Client: The target is a DUF3293 domain-containing protein from Pseudomonadota: MTTASLIPSETLFAYLETNFIVFDEQMFILRIGQYCPTLSHLYKIHKTKTCLFITAYNPYGQILNESVNLKRNIDLATELEDKALKYCPAEGKHPSGDWPSESSYLVLSLSLEESCELGKKYEQNAIVWCDSDCVPQLILLR

The starting nanobody, numbered sequentially, is: QVQLQESGGGLVQAGGSLRLSCAASGSSIEDALLGWYRQAPGKQREFVAISYEDLSYYAGSVKGRFTISRDNAKNTVYLQMNSLEPEDTAVYYCNVQQIDSLYWGQGTQVTVSA

This is the structural model for those sequences.
């Protein structure tokens, strides 16, 4: 049986409209399907060719209170540090304001498979992953 | 694994129309996230259209002129391109995303002459 994604269509399209804001020394924005030249520069500086935009907030789109979400993100950041991964703070923000903003991380040097495993661990609907072409892609996890 | 083959590209005069096809094999596209991207000479690949279920999302530069659609029985995704402009000249790629996976086609050339 071919099973449709469990992600509601409205939620998926909200991701497509979302600004994925990265708070590096030079703040920049990732958008699904749009080349990011600042990311290309970041790849060169860190000698890497992949990145993952991920949050632990609001598992499966279920809005939790801020203290629970913060703890989940602290757990995620701790895991990133335990694995010696380079990462920066980030935020997913929909321009309409109809969707809650989510504190996030941009993580360098994970493969697509590793990125999907991490996103599933933190019960996310989707992740944003980018290969060496610096054109971010929405990757569905469920 | 999914394999994708684009077709339908070619040379067309400005104001004309083309319909691109992307035939998928190896898995059904019925529940997949479908996309069209393009890469103009000397530029980077850019988003054109994305479709999921009965909803579609378009780049601003093509909205109202291009339409993404699918035929699940033929396992094929389409891009109808109307009112073509020289700036639409590019190699057009389809992509198919299933859970945990991303597949790209080989591309088909569209050239729009003045």
């Amino acid at each position: 049986m071919t099973t449709a994604s469990l992600i509601p269509s409205e939620t998926l399209f909200a991701y497509l409209e979302t600004n994925f804001i990265v708070f590096d020394e030079q703040m920049f924005i990732l958008r699904i399907g749009q080349y990011c030249p600042t990311l290309s520069h970041l790849y060169k500086i860190h000698k890497t060719k992949t990145c993952l935009f991920i949050t632990a907030y609001n598992p499966y789109g279920q809005i939790l209170n801020e203290s629970v979400n913060l703890k989940r993100n602290i757990d995620l950041a701790t895991e990133l540090e335990d694995k010696a991964l380079k990462y920066c703070p980030a935020e997913g923000k929909h321009p309409s304001g109809d969707w809650p903003s989510e504190s996030s991380y941009l993580v360098l040097s994970l493969s697509l498979e590793e990125s999907c495993e991490l996103g599933k661990k933190y019960e996310q609907n989707a992740i944003v992953w980018c290969d060496s072409d610096c054109v971010p892609q929405l990757i569905l996890l469920r | 694994q999914v394999q994708l083959q684009e077709s339908g590209g070619g040379l067309v005069q400005a104001g004309g129309s083309l319909r691109l096809s992307c035939a998928a094999s190896g898995s059904s596209i019925e529940d997949a996230l479908l996309g069209w991207y393009r890469q103009a000479p000397g530029k980077q690949r850019e988003f054109v259209a994305i479709s999921y279920e009965d909803l579609s999302y378009y780049a601003g530069s093509v909205k109202g002129r291009f339409t993404i659609s699918r035929d699940n029985a033929k396992n094929t995704v389409y891009l109808q391109m109307n009112s073509l402009e020289p700036e639409d000249t590019a190699v057009y790629y389809c992509n198919v995303q299933q859970i945990d996976s991303l597949y790209w086609g080989q591309g088909t050339q569209v050239t729009v002459s003045a």

Consultant: All structures and binding effects here are computed rather than measured, so they may be mistaken.

Client: What is the expected outcome of S28T? The binder's S28, in CDR1, only grazes the target's T2.

Consultant: Probably unchanged binding. T28 makes no lasting contact, so its extra methyl likely has nothing to rest against. The parent sequence stays.

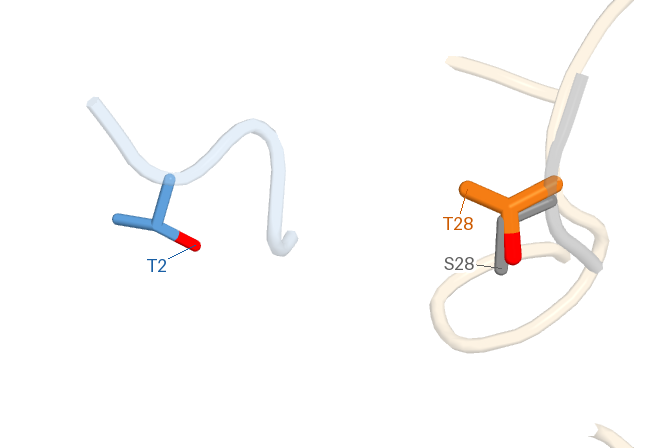
S28T near the target's T2, with the old side chain gray, the new one orange and target residues blue. These views use one predicted model apiece and draw its polar contacts as dashes; the text goes by what most predictions agree on, which may be fewer bonds.

Client: Would Q97N hurt the binder's grip? Q97, in CDR3, hydrogen-bonds to the backbone of the target's L138.

Consultant: No, it is predicted to improve it, and this mutant becomes the parent sequence. N97 keeps that bond, while the binder's Y52 gains one to the target's I7 backbone and its W104 packs against the target's Q137. The shorter amide may let the binder settle closer.

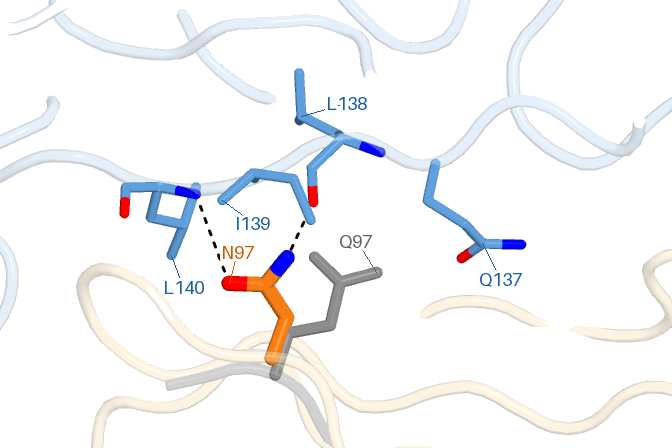
Q97N beside target residues Q137 to L140.

Client: Does D100S gain or lose affinity? D100, in CDR3, rests on the target's C116, forms a salt bridge with K120 and pairs backbones with L140.

Consultant: Neither; predicted affinity is conserved, so the parent sequence stays. S100 trades the salt bridge for a hydrogen bond and keeps the rest, while the binder's Y57 picks up the target's E17. The negative charge seems dispensable.

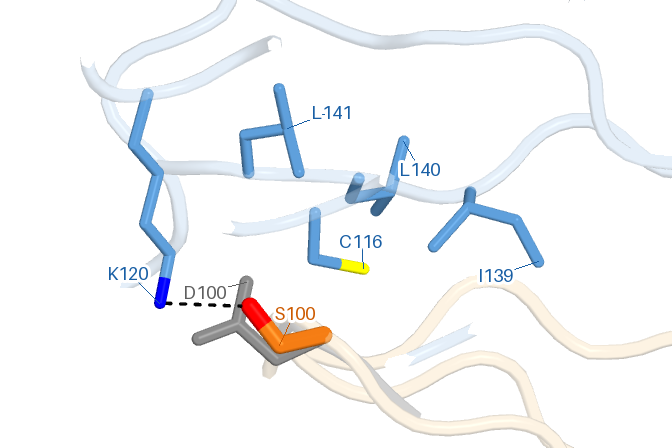
D100S with the target's C116, K120 and L140.

Client: Give me a call on L33D: keep, cut or indifferent? L33, in CDR1, lies against the target's L138.

Consultant: Cut; predicted binding is far worse. No reliable pose emerges, so I can't describe new contacts. Burying a carboxylate against leucine would plausibly be costly.

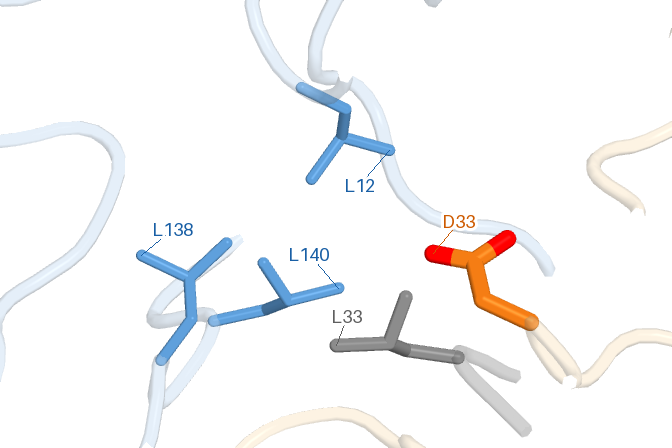
L33D with the target's L12, L138 and L140.

Client: How's binding affected by Y57R with L102S? Y57, in CDR2, covers the target's F13 and L16, and L102, in CDR3, leans on its Q137 and I139.

Consultant: Negatively, in the prediction. R57 keeps F13 and forms a salt bridge with E17, but S102 hardly reaches its partners, and the binder's Y37 and N95 lose their hydrogen bonds to Q137. Lost packing at 102 may be responsible, though this pair can't establish that.

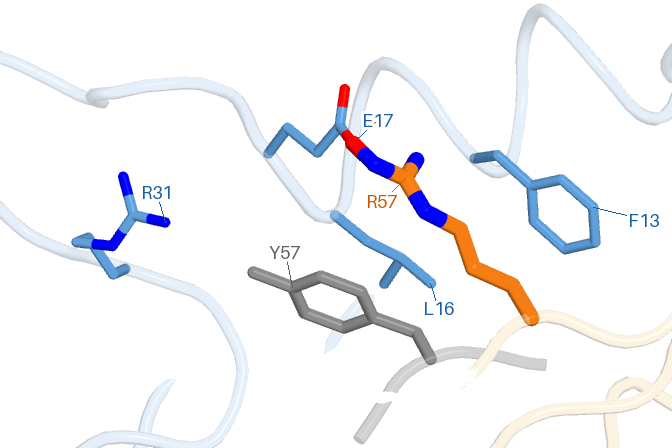
Y57R with the target's F13, L16, E17 and R31.

Client: What should I expect from D54Q with Y57R? D54, in CDR2, has no stable target contact, and Y57 sits on the target's F13 and L16.

Consultant: Probably unchanged binding, so neither is kept. Q54 stays free. R57 packs against L16 and bonds to its backbone, but nears the target's like-charged R31, and the binder's Y52 loses its bond to the target's S5. Arginine seems tolerable here, which points toward L102S in the previous mutant.

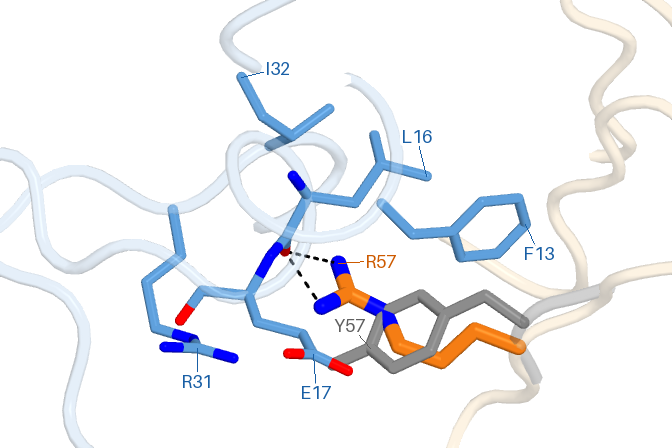
Y57R with the target's F13, L16, E17, R31 and I32.

Client: Would L33R weaken the grip? It replaces the leucine resting on the target's L138.

Consultant: Yes, the predicted loss is large. R33 hydrogen-bonds to the L138 backbone, but the leucine's packing goes, as does that of the binder's W104 on the target's Q137. A polar bond apparently can't replace a nonpolar fit.

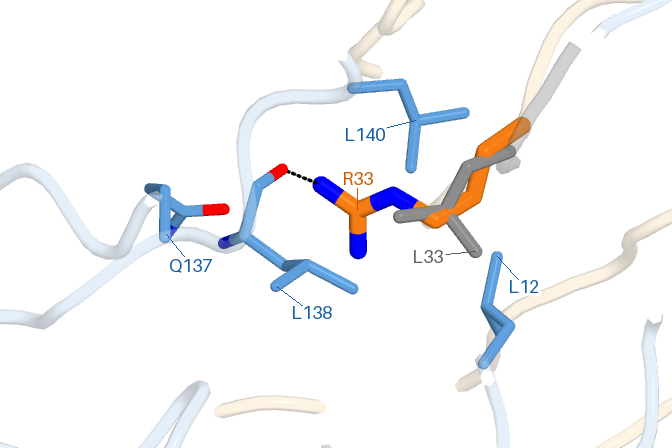
L33R with the target's L12, Q137, L138 and L140.

Client: Does L33F with E53F gain or lose affinity? L33 contacts the target's L138, while E53, in CDR2, skims its I7 and S9.

Consultant: It loses affinity in the model. F33 touches both L16 and L138, F53 only brushes S9, and the binder's Y52 loses its bond to the I7 backbone. Either ring might nudge the binder out of register; I can't separate them.

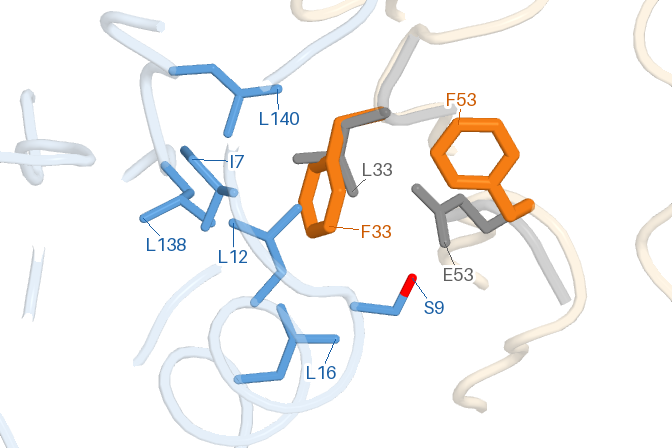
L33F and E53F with the target's I7, S9, L16 and L138.

Client: Keep or cut Q98R with I99F? In CDR3, Q98 barely reaches the target's L140, and I99 nestles against its L141 and R142.

Consultant: Cut; predicted binding worsens. R98 stays marginal, and F99 moves to the target's A4, although the binder's N97 gains packing on I139. Leaving the target's C-terminus may be the cost, but neither mutation is seen alone.

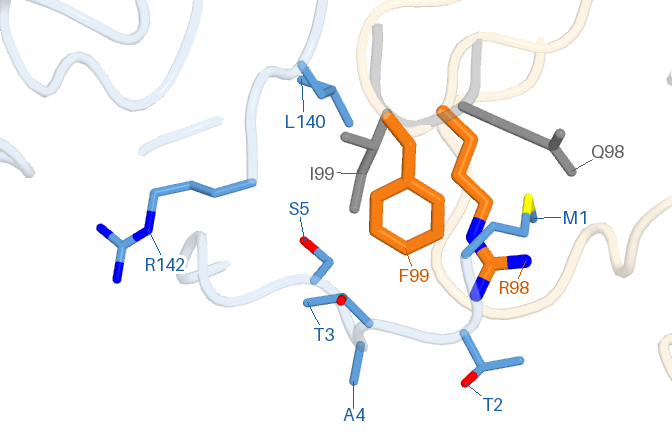
Q98R and I99F with the target's A4, L140 and R142.

Client: How does N97R affect binding? N97 bonds to the backbone of the target's L138.

Consultant: Very negatively, by prediction. R97 keeps that bond and adds one to Q137, but the binder's L33 comes off L138, its Y52 loses the I7 bond and its N95 loses the Q137 bond. With asparagine ahead of glutamine and arginine far behind, space here looks tight.

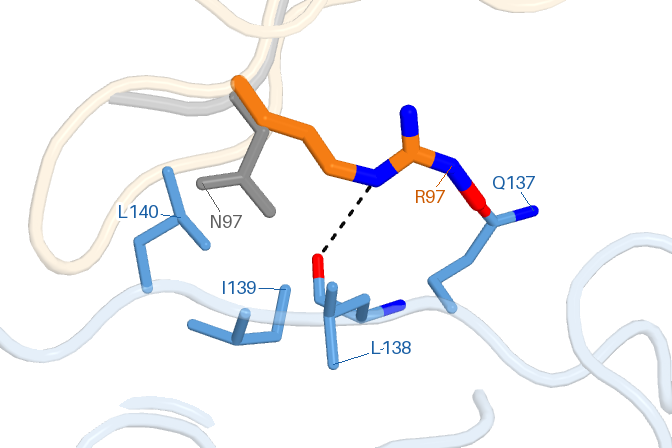
N97R beside target residues Q137 to L140.

Client: What is the likely outcome of S27A with D100K? S27, in CDR1, has no lasting contact; D100 engages the target's C116, K120 and L140.

Consultant: Probably diminished binding. A27 remains free, and K100 keeps the C116 packing and L140 backbone bond but loses the link to K120. That loss could contribute, though S27A can't be ruled out.

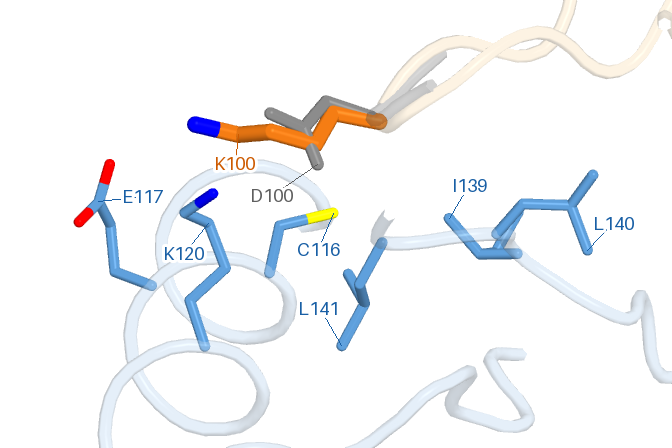
D100K with the target's C116, K120 and L140.

Client: Would L33S hurt the grip, given that L33 packs against the target's L138?

Consultant: Yes, modelled binding weakens greatly. S33 merely grazes L140, and the binder's N95 loses its bond to the target's Q137. The binder's E53 and Y57 gain packing on the target's S9 and E17, evidently too little. Serine probably leaves a nonpolar hollow unfilled.

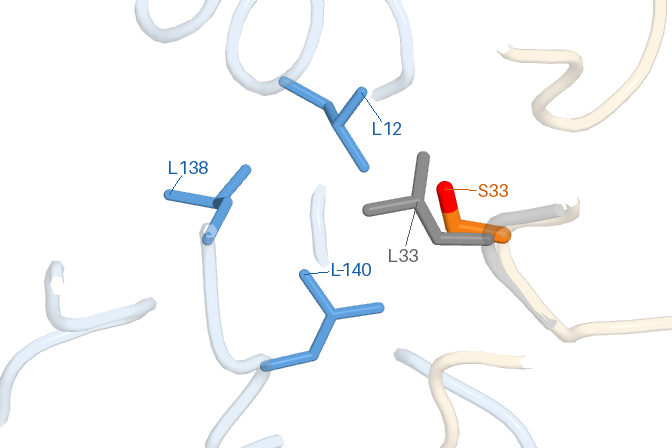
L33S with the target's L12, L138 and L140.

Client: Does E53Q gain or lose affinity? E53 only lightly touches the target's I7 and S9.

Consultant: It gains predicted affinity and becomes the parent sequence, alongside Q97N. Q53 just skims S5, I7 and S9, so the contacts don't explain the gain. A neutral amide may be easier than a charge to hold near this surface.

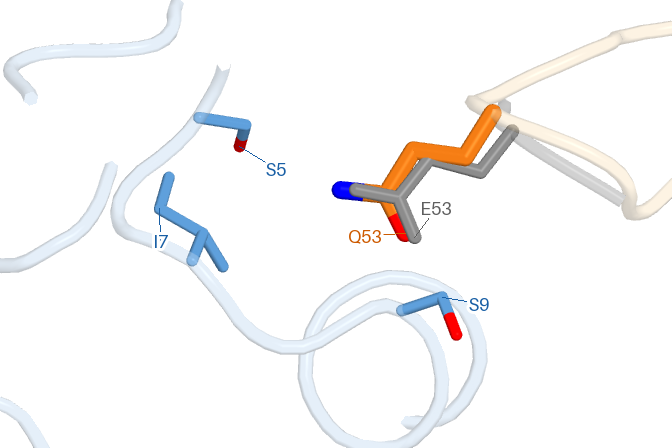
E53Q with the target's S5, I7 and S9.

Client: What's your call on S27N? S27 has no steady partner on the target.

Consultant: Indifferent; predicted binding is flat, and the parent sequence stays. N27 finds no partner either, presumably because it lies outside the interface.

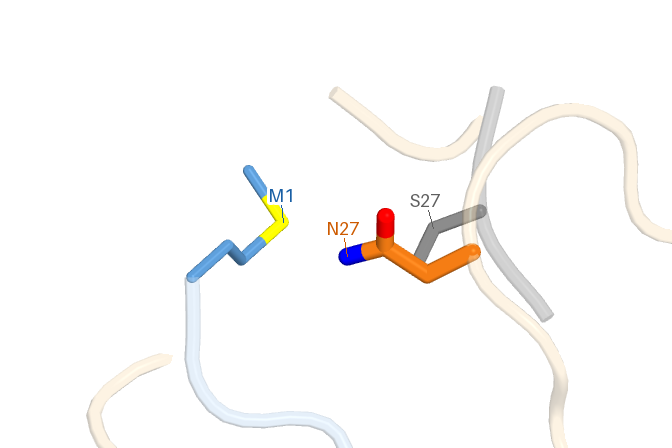
S27N with the target's M1.

Client: How's binding affected by L102H? L102 rests on the target's Q137 and I139.

Consultant: The predicted effect is negative. H102 packs only against I139, and the binder's N95 loses its Q137 bond. The binder's Y37 gains the target's V135, and its Y57 bonds to the target's R31, without making up the difference. Leucine may help hold the arrangement around Q137, which is also disturbed in the mutant carrying L102S.

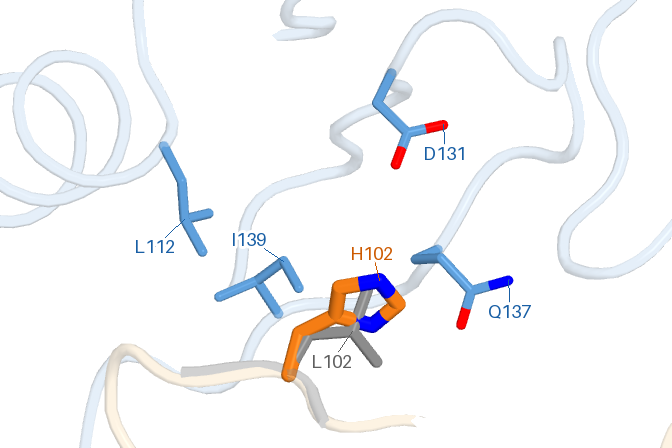
L102H with the target's L112, D131, Q137 and I139.

Client: What do you expect of D100R? D100 has its salt bridge to the target's K120, plus the C116 and L140 contacts.

Consultant: Probably unchanged binding, so it isn't carried forward. R100 keeps C116 and the L140 backbone bond, and adds packing on L141, which may offset sitting near K120's like charge. Positive charge alone therefore seems a poor explanation for the mutant carrying D100K.

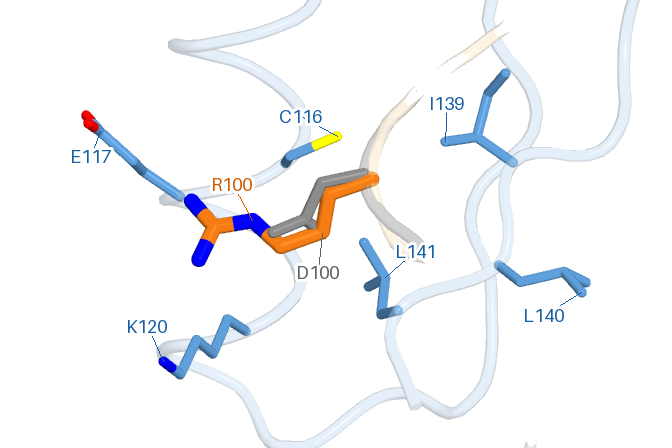
D100R with the target's C116, K120, L140 and L141.

Client: Would D31G with D100S hurt the grip? D31, in CDR1, lies against the target's A4, and D100 contacts its C116, K120 and L140.

Consultant: No, predicted binding improves, and both join the parent sequence. G31 makes a backbone-to-backbone hydrogen bond with the target's S5, while S100 hydrogen-bonds to K120 and keeps the other contacts. D100S alone is neutral in an earlier parent, so glycine's closer approach may be the reason, but D31G is never seen by itself.

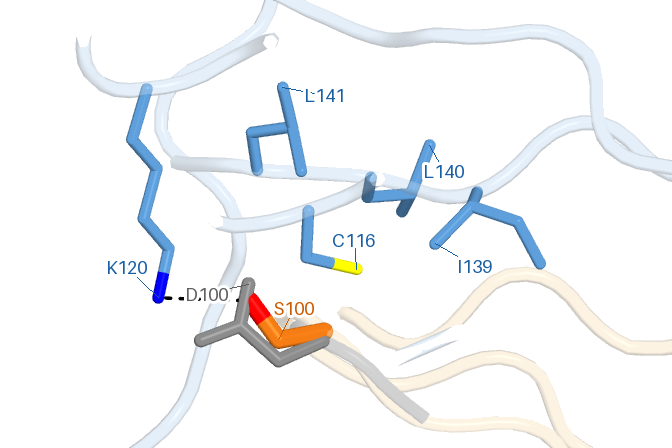
D100S with the target's C116, K120 and L140.

Client: Does S28R gain or lose affinity? S28 now just brushes the target's T3.

Consultant: Neither; computed affinity holds, and the parent sequence stays. R28 also only brushes T3, and likely points mostly into solvent.

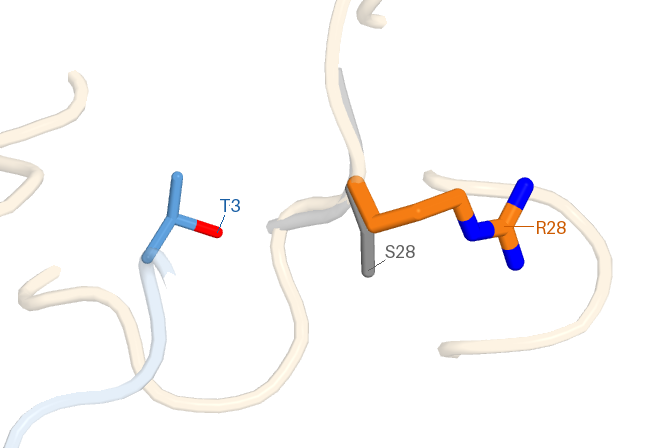
S28R near the target's T3.

Client: Which design is best overall, and what does this target want?

Consultant: The best carries D31G, E53Q, Q97N and D100S, and is predicted to bind far better than the start: QVQLQESGGGLVQAGGSLRLSCAASGSSIEGALLGWYRQAPGKQREFVAISYQDLSYYAGSVKGRFTISRDNAKNTVYLQMNSLEPEDTAVYYCNVNQISSLYWGQGTQVTVSA

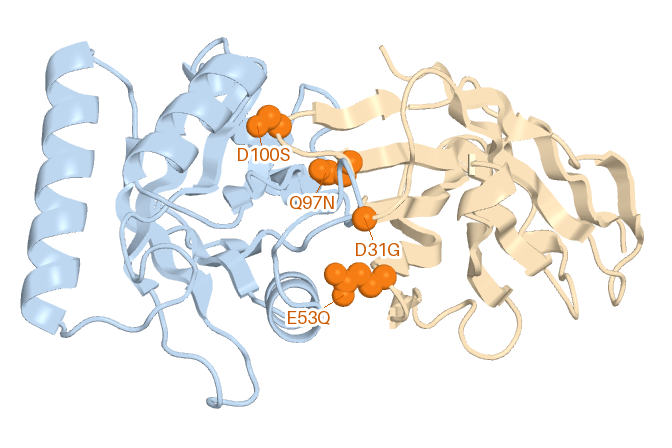
The final complex, target pale blue and binder pale orange, with side chains that differ from the start as orange spheres.

Consultant: The predictions favor a snug fit along the target's Q137 to L140 strand. That means leucine at binder position 33 against L12, L138 and L140, a short amide at 97 bonding to the strand's backbone, and leucine at 102 on Q137 and I139. The binder's Y37 and N95 hydrogen-bond to Q137, and its I99 covers L141 and R142. Position 100 pairs backbones with L140 and accepts serine, aspartate or arginine.

At the target's N-terminal loop and helix, the favored design uses G31 and Y52 for hydrogen bonds, neutral Q53 at the edge, and I50, L55 and Y57 for packing on F13 and L16. The framework's F47 and Q44 meet the target's G33 and Y35. Binder positions 27 and 28 seem to offer little.

The predictions argue against charged or small polar residues at 33, long side chains at 97, polar replacements at 102, and any new contact that costs N95 its bond to Q137.